Scientist: The target is an ACT domain-containing protein from Hyphomicrobiales.

Target sequence: MTNLAQPFVLTLTCDDRAGIVAAVTSQLHVLDTNIVESNQYWDRATNCFFMRIAFTPSGETSADRIERGLAPVLGQFEMQGRLIDCRKVTS

Starting nanobody, numbered sequentially: QVQLQESGGGLVQPGGSLRLSCAASGSSGPLAVMGWYRQPPGKQREWVATININGIAGYADSVKGRFAISRDNAKNTVYLQMNDLKPEDTAVYYCNAIDRRIDSWGQGTQVTVSS

Predicted structure:
Amino acid sequence: MTNLAQPFVLTLTCDDRAGIVAAVTSQLHVLDTNIVESNQYWDRATNCFFMRIAFTPSGETSADRIERGLAPVLGQFEMQGRLIDCRKVTS
Amino acid sequence: QVQLQESGGGLVQPGGSLRLSCAASGSSGPLAVMGWYRQPPGKQREWVATININGIAGYADSVKGRFAISRDNAKNTVYLQMNDLKPEDTAVYYCNAIDRRIDSWGQGTQVTVSS
């Protein structure tokens, strides 16, 4: 088990729509990442969807590159998203 | 290594149209995300539109309804149809392609909208 690298964490919010999880995870796959943890919540009273994904890249990458790669999917579902690069850890 | 070549820029009057093309070479297949960015004179590069391999597109608010991005996966080419052009659209337009470990930029094509 090689879990020494800190992951990226992506948090997303939008109105719930069919296919969000599939679209996001498929796009992360083509960006050469490995999903470590995925949590989704649907607030039925407000129809608000929330998703948090932790993932690690297979090679060198940047938060900017990942954000540019996710832009089509974020636009499709009109998501608000935040990407955190957890690799920038102060020890 | 992926190389990108933009074409289709030029001088156009306000209200006019241009179609930009960006052909990718050096890839064994369609690239996961292709898109257009622009750098207006004296300003930072800004996002215009991106499209993934399945045809899902996103647009900056400033161009929604006027610009349309599309792609031809067989030709590994992305297009930007720019309609109702305004002086504010004047910029160098750059193509970008992203796939796995690839992050390639074109050299840019100038679009000038002269009032």

Colleague: All structures and outcomes here come from computational prediction, and none is measured.

Scientist: The first design changes the binder's Val33 to Ile. This CDR1 valine rests against the target's Gly69 and Pro72. What happens?

Colleague: Computed binding holds steady, so the starting design remains the parent. Ile33 reaches the target's Gln27, Val30 and Leu31 and keeps Gly69, but it loses Pro72, as do the binder's Asn52 and Ile56. The gains and losses probably cancel.

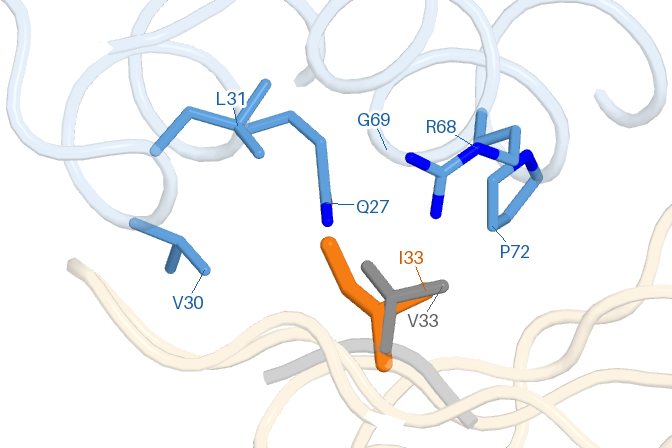
Val33 to Ile near the target's Gln27, Val30, Leu31, Gly69 and Pro72, with the old side chain gray, the new one orange and target residues blue. The close-ups each come from a single predicted structure, whose polar contacts are dashed; a bond that most other predictions lack is treated as absent in the text.

Scientist: What about Arg100 to Leu in CDR3? The arginine lies against the target's Asp32 and forms a salt bridge with it, while its backbone hydrogen-bonds to Val30 and Arg65.

Colleague: Predicted affinity is about the same, and the parent stays. Leu100 gives up the salt bridge but keeps the backbone bonds and the contact with Asp32, which suggests that the charge contributes little.

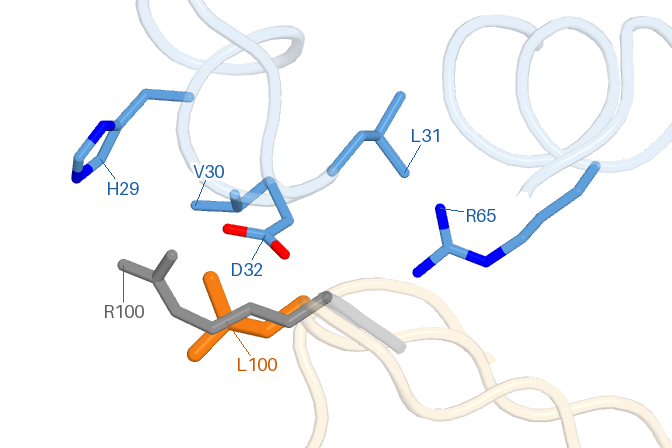
Arg100 to Leu beside the target's Val30, Asp32 and Arg65.

Scientist: Suppose we combine Asn52 to Phe with Ile98 to Asp. In CDR2, Asn52 hydrogen-bonds to the target's Gln27 and touches Pro72. In CDR3, Ile98 lies against the target's Arg65 and Arg68.

Colleague: The pair is predicted to impair binding and is dropped. The binder has no reliable placement, so the new contacts are unknown. Phenylalanine cannot make asparagine's side-chain hydrogen bond, and aspartate offers less nonpolar surface to the arginine stems. Either could be responsible.

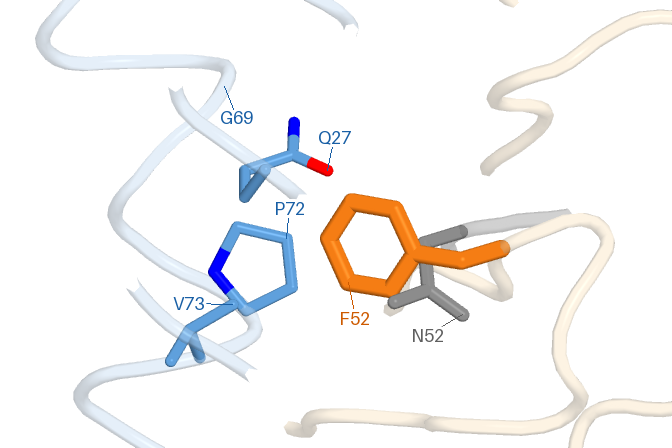
Asn52 to Phe near the target's Gln27, Gly69, Pro72 and Val73.

Scientist: Next come Ala32 to Ser in CDR1 and Arg101 to Leu in CDR3. The alanine contacts the target's Val30, and the arginine forms a salt bridge with its Asp32.

Colleague: This design scores level with the parent and is not kept. Ser32 only grazes Gln27 and Val30, and Leu101 only brushes Asp32 and Arg65. Neither original contact seems essential, although opposing effects could be hidden in the pair.

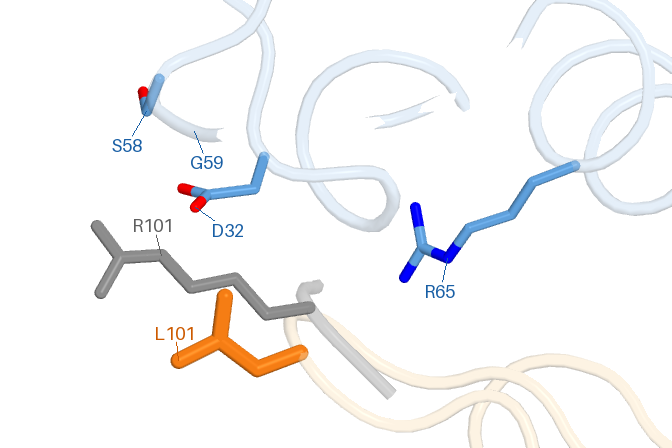
Arg101 to Leu near the target's Asp32, Ser58, Gly59 and Arg65.

Scientist: How about Ile51 to Tyr with Asp103 to Glu? Ile51, in CDR2, hardly reaches the target's Pro72. Asp103, in CDR3, rests on the target's Arg65 and forms a salt bridge with Arg68.

Colleague: Computed binding goes down, so both are left behind. The model cannot settle on a docked arrangement. Glutamate preserves the charge, whereas a bulky tyrosine might disturb the base of CDR2, but this design cannot separate their effects.

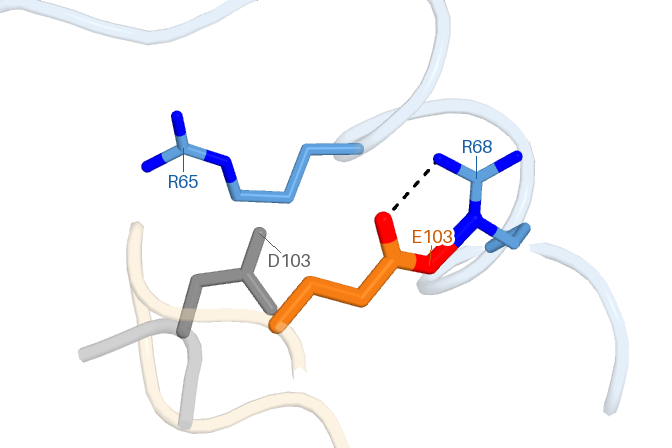
Asp103 to Glu beside the target's Arg65 and Arg68.

Scientist: And Ile56 to Thr? That CDR2 isoleucine sits against the target's Pro72 and Gln76.

Colleague: There is no real difference in silico, and the parent stands. The smaller, more polar Thr56 keeps Gln76 and lets go of Pro72, so isoleucine's contact with that proline is probably worth little.

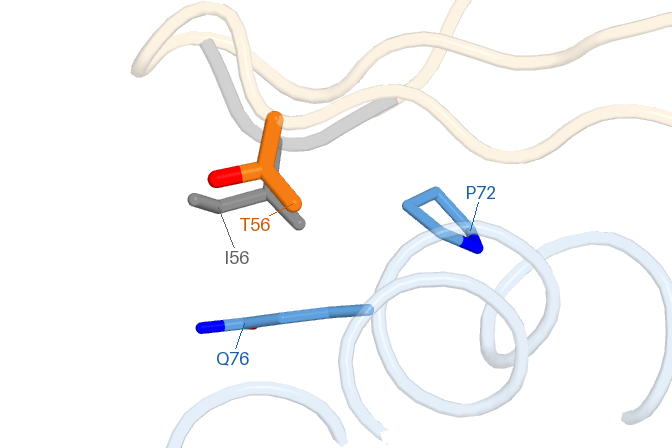
Ile56 to Thr beside the target's Pro72 and Gln76.

Scientist: What does Asp103 to Thr do? That is the aspartate lying on the target's Arg65 and paired with Arg68.

Colleague: It underperforms in silico and is discarded. No dependable structure of the complex emerges, but the change is made alone, so it implicates this position. A neutral threonine cannot form a salt bridge, and the target's arginines likely need an acidic partner here.

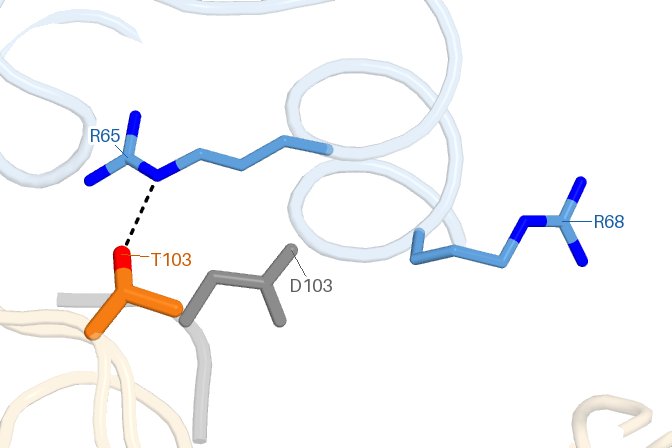
Asp103 to Thr next to the target's Arg65 and Arg68.

Scientist: Now take Arg100 to Gly. The arginine has its salt bridge to the target's Asp32 and backbone bonds to Val30 and Arg65.

Colleague: Predicted affinity hardly moves, and the change is not adopted. Gly100 makes no consistent contact with the target, and the binder's Ile102 loses its backbone bond to Arg65. The contacts don't explain why this costs so little, though leucine also suggests that the arginine is dispensable.

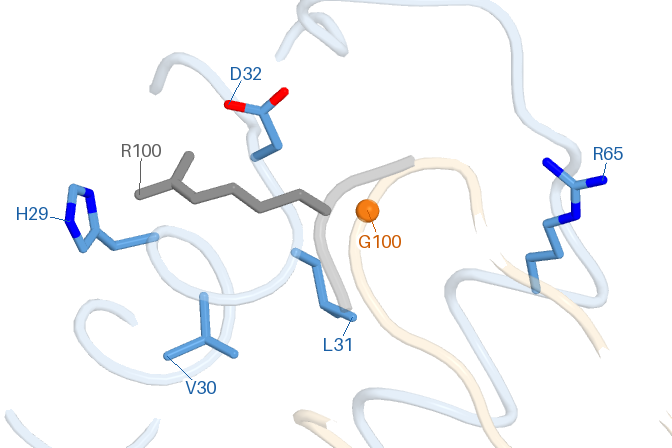
Arg100 to Gly near the target's Val30, Asp32 and Arg65.

Scientist: And the neighboring change, Arg101 to Gly? That side chain also forms a salt bridge with the target's Asp32.

Colleague: It is predicted to improve binding, and this design becomes the parent. Gly101 hydrogen-bonds to Asp32 through its backbone. The binder's Asp99 gains a backbone bond to the target's Arg65, while Arg100 loses its own. The design with leucine here showed no gain, so glycine's flexibility may matter more than removing the charge, letting the loop settle differently.

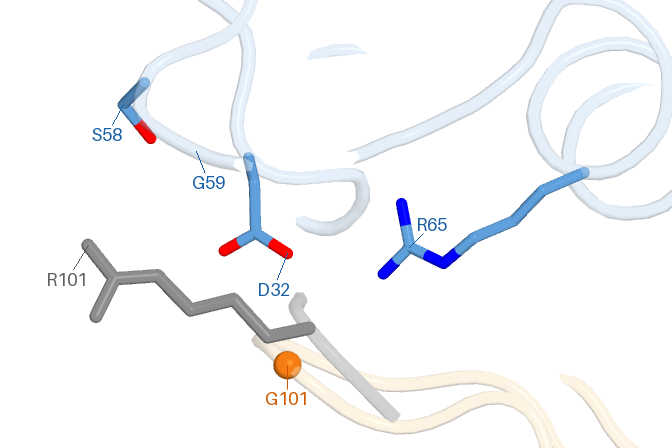
Arg101 to Gly near the target's Asp32, Ser58, Gly59 and Arg65.

Scientist: On that parent, what about Ala57 to Val plus Arg100 to Pro? Ala57, in CDR2, skims the target's Pro72 and Gln76, and Arg100 still lies against Asp32 and pairs with its charge.

Colleague: Computed binding is essentially unchanged, so the pair is not carried forward. Val57 makes only glancing contact with Pro72, Gly75 and Gln76. Pro100 trades Asp32 for nonpolar contact with Val30, which may be a roughly even exchange.

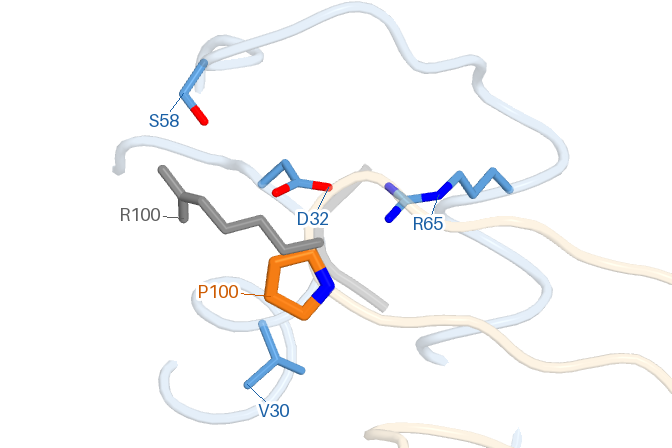
Arg100 to Pro near the target's Val30, Asp32 and Arg65.

Scientist: Consider Val33 to Ala together with Asn52 to Phe. In this parent, Val33 touches the target's Gly69, while Asn52 bonds to Gln27 and contacts Pro72.

Colleague: Predicted affinity falls sharply, and both are rejected. The binder's position is too uncertain to read contacts from. Alanine may leave a gap, and phenylalanine may crowd the site while losing the hydrogen bond. Both designs with Phe52 fare poorly, which casts suspicion on it, but neither isolates it.

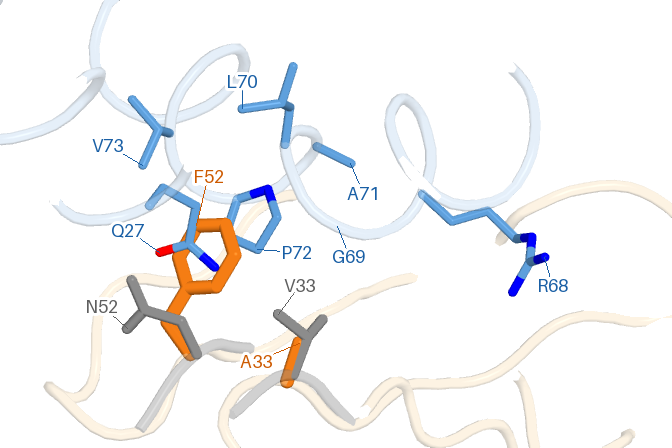
Asn52 to Phe and Val33 to Ala, laid onto the earlier design's pose, near the target's Gln27, Gly69 and Pro72.

Scientist: What if Asp99 to Ser accompanies Arg100 to Pro? In CDR3, the backbone of Asp99 bonds to the target's Arg65, and Arg100 has its salt bridge to Asp32.

Colleague: This design outperforms the parent in silico and replaces it, keeping Gly101 too. Ser99 retains the backbone bond, and Pro100 sits lightly against Val30, Asp32 and Arg65. The contacts offer no clear explanation. Proline may stiffen the loop, but it brought no gain alongside Val57, so the credit belongs to the pair.

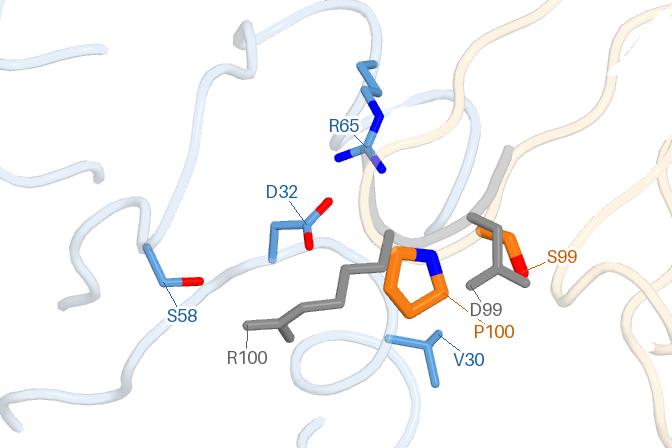
Arg100 to Pro and Asp99 to Ser near the target's Val30, Asp32 and Arg65.

Scientist: How does Ile56 to Met fare? The isoleucine still rests on the target's Pro72 and Gln76.

Colleague: Computed binding goes up substantially, making this the new parent. Met56 keeps Gln76 and reaches Ala23 and Phe77, and the binder's Ala57 gains backbone hydrogen bonds with Gln76. Methionine is long, flexible and unbranched, so it probably reaches a nonpolar patch that isoleucine and threonine cannot, while letting the neighboring backbone approach the helix.

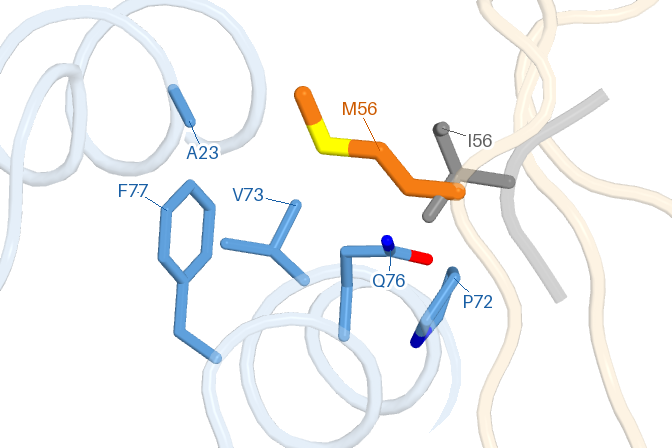
Ile56 to Met among the target's Ala23, Pro72, Val73, Gln76 and Phe77.

Scientist: What about Val33 to Glu? Here the valine lies against the target's Gly69 and Pro72.

Colleague: It scores far below the parent in the predictions and is dropped. Glu33 keeps those contacts and even adds a hydrogen bond to Gln27. The likely cost is burying a charge against a largely nonpolar surface, which the new bond cannot repay. The uncharged isoleucine was tolerated here.

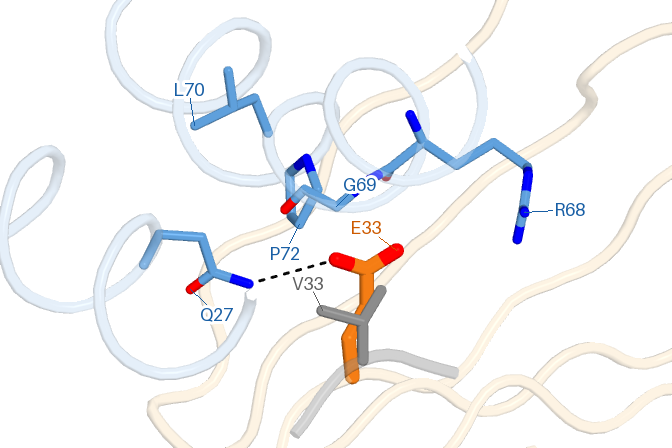
Val33 to Glu near the target's Gln27, Gly69 and Pro72.

Scientist: And Gly58 to Val, in CDR2? The glycine makes only faint contact with the target's Ala71, Pro72 and Gly75.

Colleague: It is predicted to impair binding severely, so the glycine stays. Val58 presses against those same residues, but elsewhere the binder's Ala32 loses Val30, Val33 loses Pro72, and the framework's Trp47 loses Ala71. The added side chain seems to act as a wedge, pushing the rest of the binder out of position.

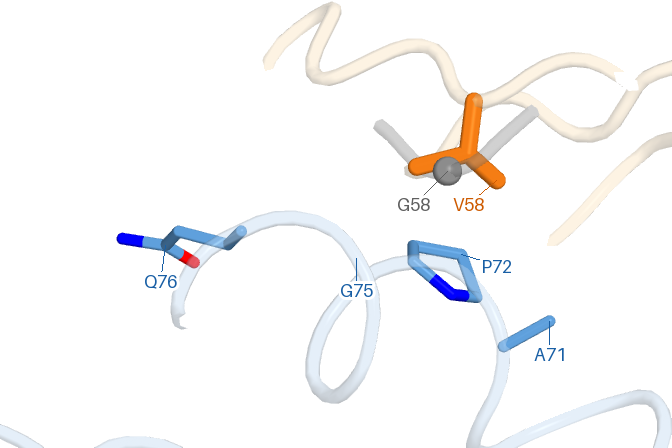
Gly58 to Val against the target's Ala71, Pro72, Gly75 and Gln76.

Scientist: Then there is Ala57 to Leu with Asp103 to Glu. Ala57 bonds through its backbone to the target's Gln76, and Asp103 lies on Arg65 with its salt bridge to Arg68.

Colleague: Predicted affinity stays about where it was, and the parent is retained. Leu57 preserves the backbone bonds, and Glu103 keeps the Arg65 contact and the salt bridge, although the binder's Asn96 loses its hydrogen bond to Arg68. Either acid appears acceptable, which hints that Tyr51 caused the earlier drop, though the parent was different then.

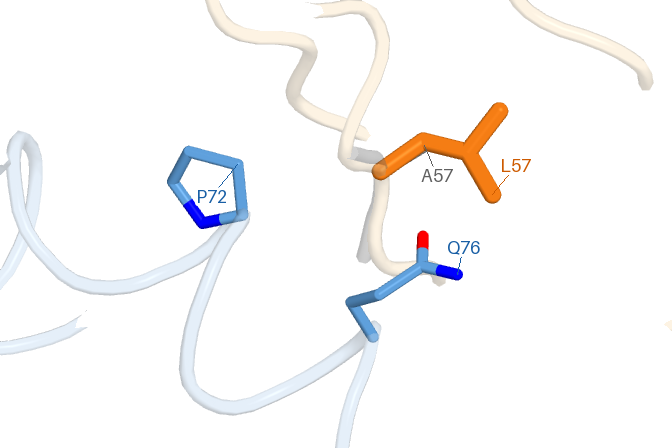
Ala57 to Leu beside the target's Pro72 and Gln76.

Scientist: Which design is best overall?

Colleague: It is the one combining Ile56 to Met, Asp99 to Ser, Arg100 to Pro and Arg101 to Gly. Its predicted binding is far above that of the start, and its interface is modelled with confidence.

Final sequence: QVQLQESGGGLVQPGGSLRLSCAASGSSGPLAVMGWYRQPPGKQREWVATININGMAGYADSVKGRFAISRDNAKNTVYLQMNDLKPEDTAVYYCNAISPGIDSWGQGTQVTVSS

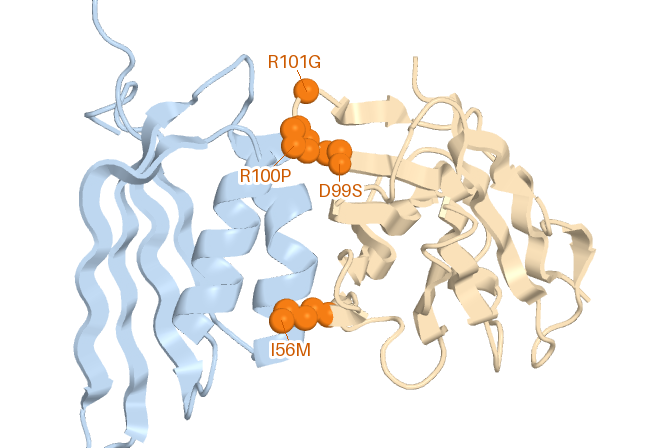
The whole final complex, with the target pale blue, the binder pale orange and the side chains that differ from the start as orange spheres.

Scientist: So what does this target want from a binder?

Colleague: The predictions favor a close, mostly nonpolar fit along its helices. That means methionine at binder position 56 to reach the target's Ala23 and Phe77, valine or isoleucine at 33, and glycine at 58. Position 57 bonds to the target's Gln76 through its backbone and seems tolerant of larger side chains. The binder's Asn52, bonded to Gln27, is safest left alone.

Around the target's Arg65 and Arg68, they favor an acid at binder position 103, with Asn96, Ile98 and the framework's Tyr37 and Trp105 supplying further contacts. Near the target's Asp32, they favor a Ser99, Pro100, Gly101 loop with backbone hydrogen bonds over the original salt bridges. They argue against a negative charge at 33, bulk at 58, losing the acid at 103 and, less certainly, aromatic rings at 51 or 52.